User: What surface of the target does this nanobody cover? The target is an EthD domain-containing protein from Pseudomonadota.

Target sequence: MSVSYFIRYEGEPEDAERFFSHYRTQHAAIMRQYPGIRACKLHHPVPWNDPVNVNKDRVLVLAELVFDDIDALNGALNAEIRMMSREDFLNFPKIIDGKISHLAVETETVF

Starting nanobody: DVQLQASGGGSVQAGGSLRLSCVASQNISDLEFMGWYRQVPGSQRERVALIFGDNTFYAGSVEGRFTISRDNAKNSIYLQMNNLKPEDSAVYYCRAFDGAVYWGQGTQVTVSS

Model: It covers a mostly helical stretch from Asn78 to Leu90, where hydrophobic side chains such as Met83 and Leu90 lie among the charged Glu80, Arg86 and Glu87. All three of the nanobody's CDR loops take part, along with framework Arg47. Residues are numbered sequentially along each chain, not by an antibody scheme. Every structure and effect described here is computed, not measured.

User: The first trial changes the nanobody's Phe57 to Trp and Phe97 to Gln. What happens?

Model: Phe57, in CDR2, rests against the target's Glu80, while Phe97, in CDR3, lies across Arg86, Glu87 and Leu90. The variant underperforms the starting design in silico by a wide margin, and its position on the target cannot be predicted reliably. A bulkier ring at 57 or the missing ring at 97 could be responsible, but the pair cannot be separated.

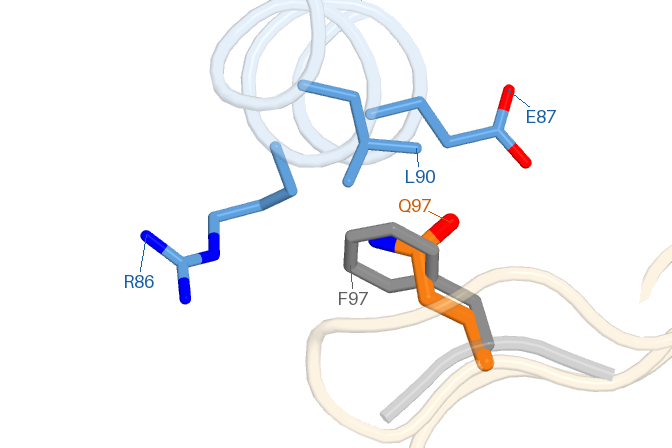
Phe97 to Gln near Arg86, Glu87 and Leu90, with the variant laid onto the earlier pose, the old side chain gray, the new one orange and target residues blue. Here and below, any dashes link polar atoms that lie close in one sampled model; the description keeps to bonds found in a majority of the models.

User: What about Phe97 to Tyr alone?

Model: This adds a hydroxyl to the ring that covers the target's Arg86, Glu87 and Leu90. The result is about level with the starting design, which remains the current lead. Tyr97 keeps those contacts and hydrogen-bonds to the backbone of Arg86, while contacts around CDR2 shift. The ring seems to do the useful work, with no net benefit from the added bond.

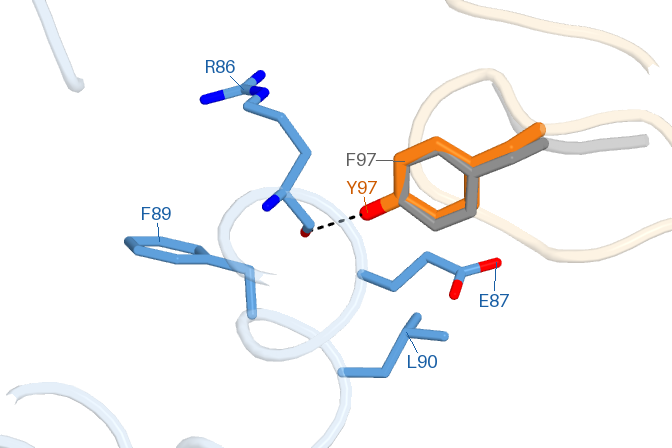
Phe97 to Tyr, with the target's Arg86, Glu87, Phe89 and Leu90.

User: And Phe52 to Met?

Model: Phe52, in CDR2, touches the target's Asn78, Ala79, Glu80 and Met83. The mutant outperforms the starting design in silico and becomes the current lead. Met52 lies against Asn78 and Arg82, while the nanobody's Leu50 now reaches Met83 and its Phe57 reaches Ala79. A flexible hydrophobic chain may follow this surface better than a rigid ring, letting its neighbours settle in.

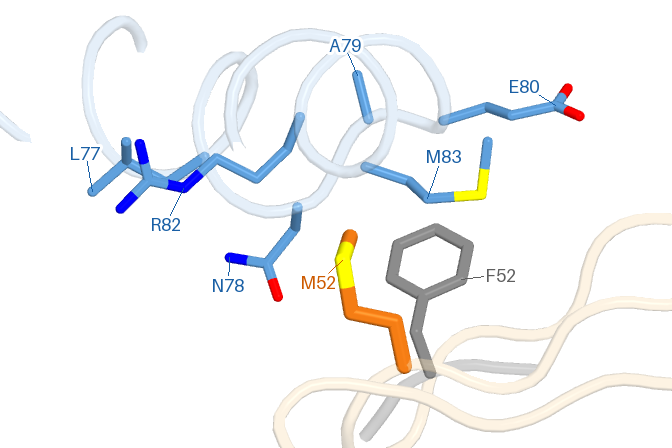
Phe52 to Met, with the target's Leu77, Asn78, Ala79, Glu80, Arg82 and Met83.

User: Suppose Met52 to Phe is combined with Asn55 to Lys.

Model: Met52 contacts the target's Asn78 and Arg82, and Asn55, also in CDR2, hydrogen-bonds to Asn78. In silico, this pair heavily underperforms the current lead. Phe52 sits against Arg82 and Met83, and Lys55 only grazes Asn78. Restoring Phe presumably gives back the earlier gain, and the lost hydrogen bond may add to the cost.

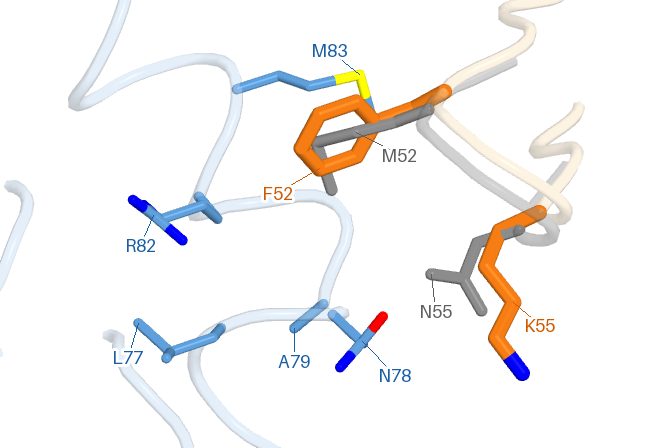
Met52 to Phe and Asn55 to Lys, with the target's Leu77, Asn78, Ala79, Arg82 and Met83.

User: How does Glu32 to Trp fare?

Model: Glu32, in CDR1, forms a salt bridge with the target's Arg86. The mutant underperforms the current lead in silico. Trp32 still leans on Arg86 but has no negative charge to offer. Aromatic rings often stack well with arginine, yet here that apparently fails to make up for the ion pair.

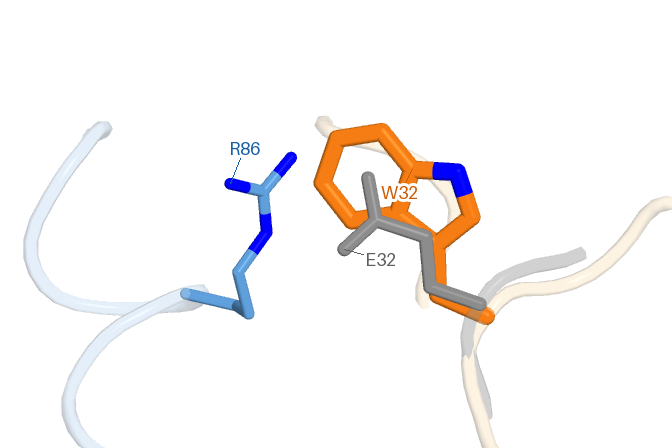
Glu32 to Trp, with the target's Arg86.

User: What does Phe97 to Thr do?

Model: It removes the ring spanning the target's Arg86, Glu87 and Leu90. The design underperforms severely in silico, and no dependable binding arrangement emerges. Threonine is probably too short and polar to cover that patch. Since Tyr is tolerated, the position appears to need a broad aromatic side chain.

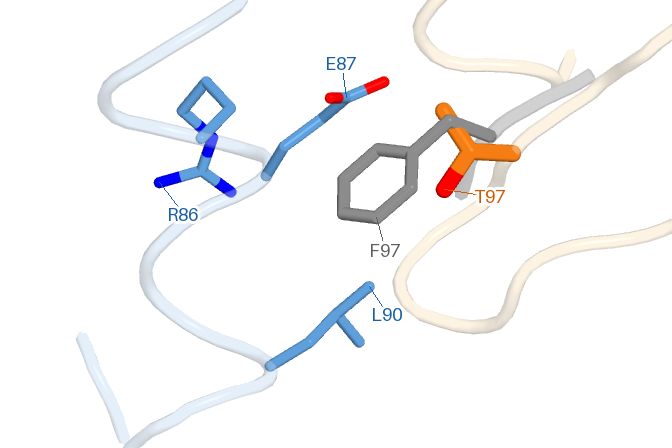
Phe97 to Thr, with the target's Arg86, Glu87 and Leu90.

User: And Gly99 to Asn, in the same loop?

Model: Gly99 only brushes the target's Leu90. The computed outcome is essentially unchanged, so the mutation is not carried forward. Asn99 is just as marginal a contact, and although the nanobody's Met52 and Phe57 now touch Met83, that brings no clear benefit. Position 99 seems to sit at the rim, with room for a small side chain.

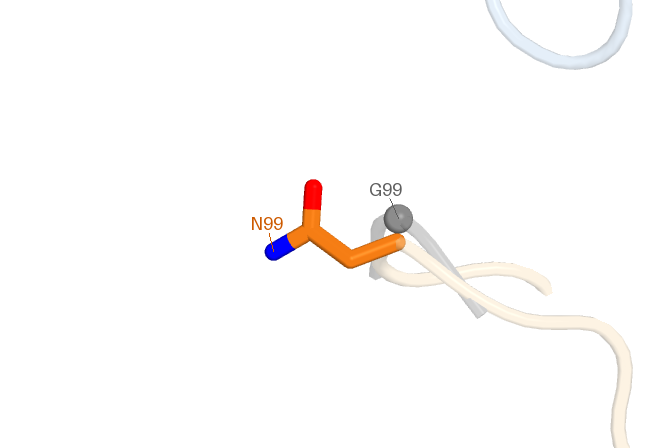
Gly99 to Asn, with no target residue close enough to be drawn.

User: The next trial pairs Glu32 to Asp with Phe57 to Tyr. How does it compare?

Model: Glu32 pairs with the target's Arg86, and Phe57 rests on Ala79 and Glu80. Conservative as both mutations look, together they greatly underperform the current lead in silico. Asp32 keeps the salt bridge, and Tyr57 keeps its contacts while hydrogen-bonding to the backbone of Asn78. However, the nanobody's Met52 and Asn55 no longer nestle against Asn78. The shorter acid might tug the binder out of place, or the hydroxyl might disturb CDR2.

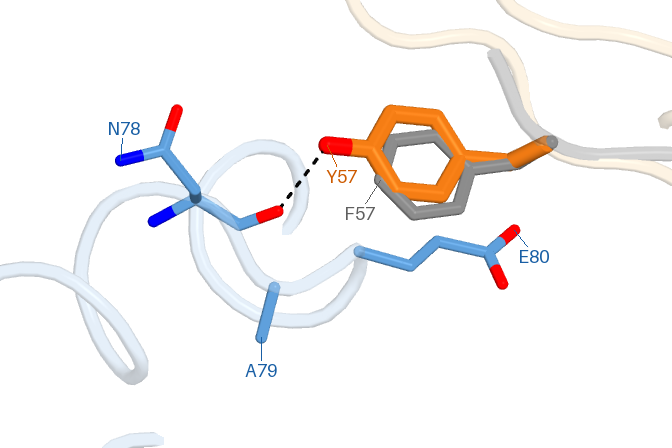
Phe57 to Tyr, with the target's Asn78, Ala79 and Glu80.

User: What about Asp54 to Gly with Asp98 to Asn?

Model: Neither Asp54 in CDR2 nor Asp98 in CDR3 touches the target consistently. The double mutant outperforms the current lead in silico and takes its place. The new residues make no lasting contact either, and the nanobody's Met52 merely trades Asn78 for Met83, so contacts do not explain the gain. Removing negative charge near an acidic target could help, as could a more flexible CDR2 turn, but neither mutation can be credited alone.

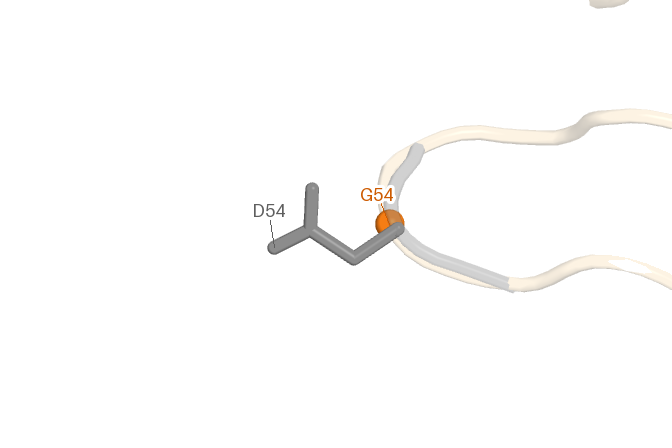
Asp54 to Gly, with no target residue near enough to be drawn.

User: How does Glu32 to Trp behave on this new background?

Model: Glu32 still holds its salt bridge to the target's Arg86. This time the variant underperforms in silico by a large margin. Trp32 again lies against Arg86 without balancing its charge. Losses on both backgrounds support the inference that the ion pair matters, although the contacts do not show why this loss is larger.

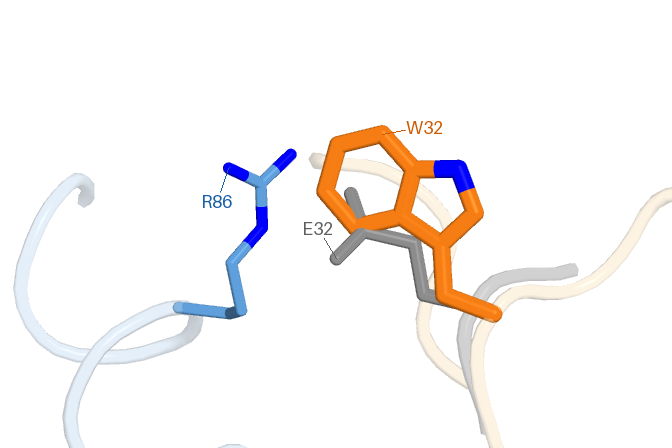
Glu32 to Trp on the updated nanobody, with the target's Arg86.

User: What happens with Phe33 to Tyr and Asn55 to Arg?

Model: Phe33, in CDR1, sits against the target's Met83 and Glu87, and Asn55 hydrogen-bonds to Asn78. The combination strongly underperforms the current lead in silico. Tyr33 retains the ring contacts and adds a hydrogen bond to Glu87, whereas Arg55 hardly reaches Asn78. As with Lys, a long basic residue at 55 accompanies a lost hydrogen bond and a large drop. That casts suspicion on position 55, though neither trial changes it alone.

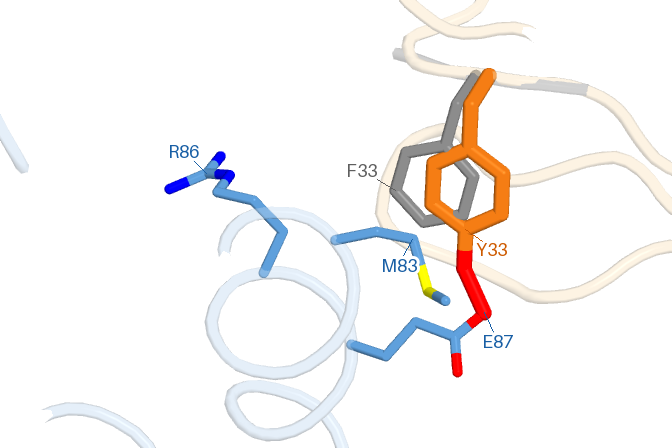
Phe33 to Tyr, with the target's Met83, Arg86 and Glu87.

User: And Met52 to Thr?

Model: In the current lead, Met52 touches the target's Arg82 and Met83. With Thr there, the design underperforms in silico. Thr52 keeps Met83 but loses Arg82. Since Met also does better than Phe, the site probably favors length and flexibility together: Thr lacks the reach, and Phe may be too rigid.

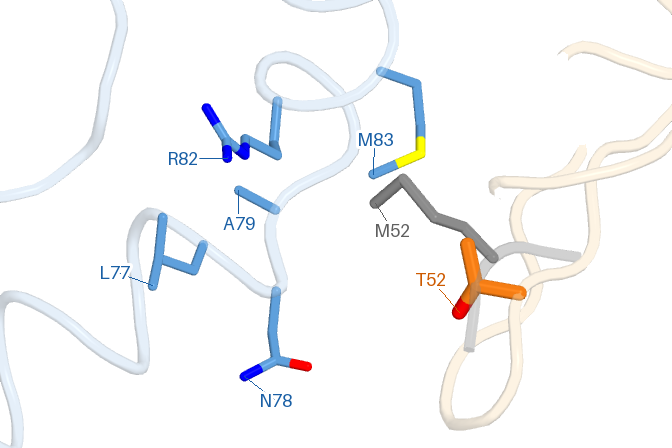
Met52 to Thr, with the target's Leu77, Asn78, Ala79, Arg82 and Met83.

User: What is the effect of Leu50 to Ala?

Model: Leu50, in CDR2, contacts the target's Met83. The alanine variant outperforms the current lead in silico and is carried forward. Ala50 still touches Met83, and the nanobody's Phe57 now does too, while its Arg47 loses that contact. Its Phe33 also reaches Arg86, and its Met52 regains Asn78. Trimming the leucine likely makes room for Met83 and lets the surrounding side chains close in.

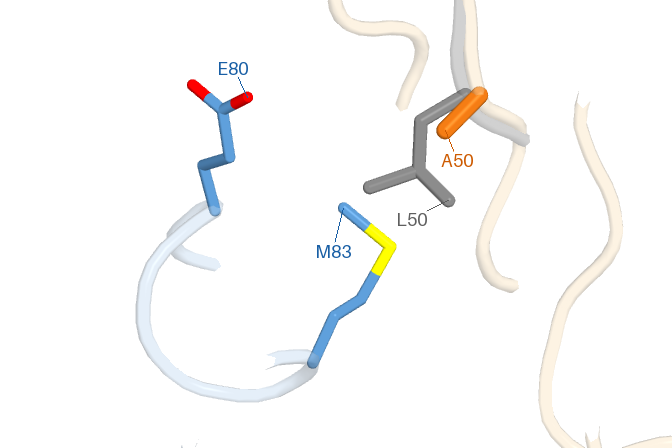
Leu50 to Ala, with the target's Glu80 and Met83.

User: How about Glu32 to Trp together with Phe57 to Tyr?

Model: Glu32 provides the salt bridge to the target's Arg86, and Phe57 now covers Ala79, Glu80 and Met83. In silico the variant underperforms the current lead badly, and the prediction cannot place it on the target with confidence. Trp32 is already costly by itself, so the share due to Tyr57 is unknown.

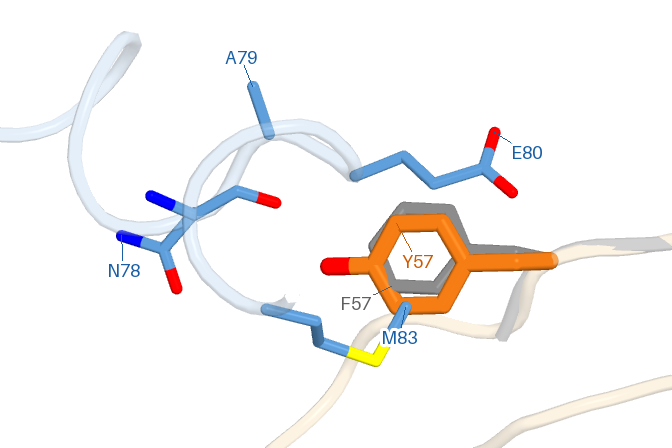
Phe57 to Tyr, with the variant laid onto the earlier pose beside the target's Asn78, Ala79, Glu80 and Met83.

User: And Phe57 to His by itself?

Model: This replaces the ring lying on the target's Ala79, Glu80 and Met83. It underperforms sharply in silico. His57 touches the same residues, so the pattern of contacts offers no explanation. A smaller, more polar ring may simply make a poorer hydrophobic cover. The Trp and Tyr variants also fit a preference for Phe, but they always come with other mutations.

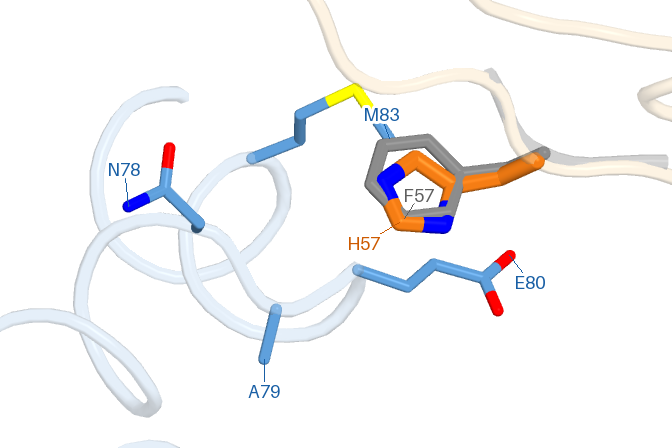
Phe57 to His, with the target's Asn78, Ala79, Glu80 and Met83.

User: What does Arg95 to Ile do?

Model: Arg95, in CDR3, forms a salt bridge with the target's Glu87. The mutant underperforms the current lead in silico by a long way. Ile95 makes no consistent target contact, and the nanobody's Phe33 loses touch with Arg86. Its Tyr37 gains a hydrogen bond to Glu87, but a neutral donor seems a poor substitute for a positive charge beside that carboxylate.

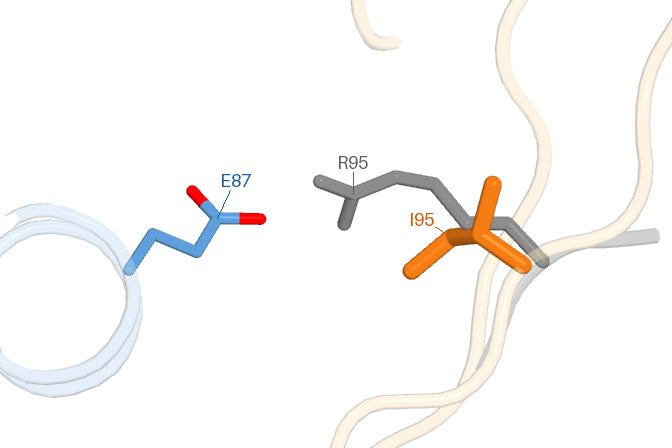
Arg95 to Ile, with the target's Glu87.

User: Which design is best overall, and what does this target want from a binder?

Model: The best carries Leu50 to Ala, Phe52 to Met, Asp54 to Gly and Asp98 to Asn. It far outperforms the starting design in silico, with a confidently predicted interface.

Final nanobody: DVQLQASGGGSVQAGGSLRLSCVASQNISDLEFMGWYRQVPGSQRERVAAIMGGNTFYAGSVEGRFTISRDNAKNSIYLQMNNLKPEDSAVYYCRAFNGAVYWGQGTQVTVSS

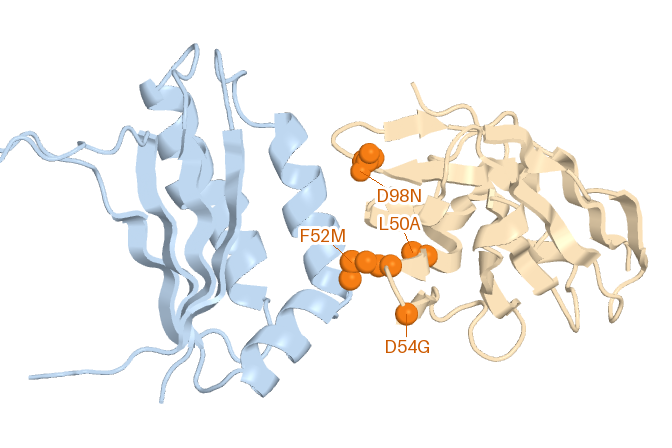
The whole final complex, with the target pale blue, the nanobody pale orange and the side chains that differ from the start as orange spheres.

The predictions favor a binder that answers the target's charges: Glu32 opposite Arg86, and Arg95 opposite Glu87. The binder's Arg47 also pairs with Glu80, though no trial tests it.

Around the target's Met83, they favor a snug hydrophobic cover made of a small Ala50, a long, flexible Met52, and the rings of Phe33 and Phe57. Position 97 needs an aromatic ring, Phe or Tyr, over the target's Arg86, Glu87 and Leu90. Asn55 appears worth keeping for its hydrogen bond to Asn78, and Gly54 with Asn98 is favored as a pair, for uncertain reasons.

The predictions argue against trading the salt bridges at 32 or 95 for hydrophobic residues, and against Leu at 50, Phe or Thr at 52, His at 57 and Thr at 97. More tentatively, they disfavor long basic side chains at 55. They also give little reason to add hydroxyls to the interface rings, since no variant that gains a hydrogen bond that way comes out ahead.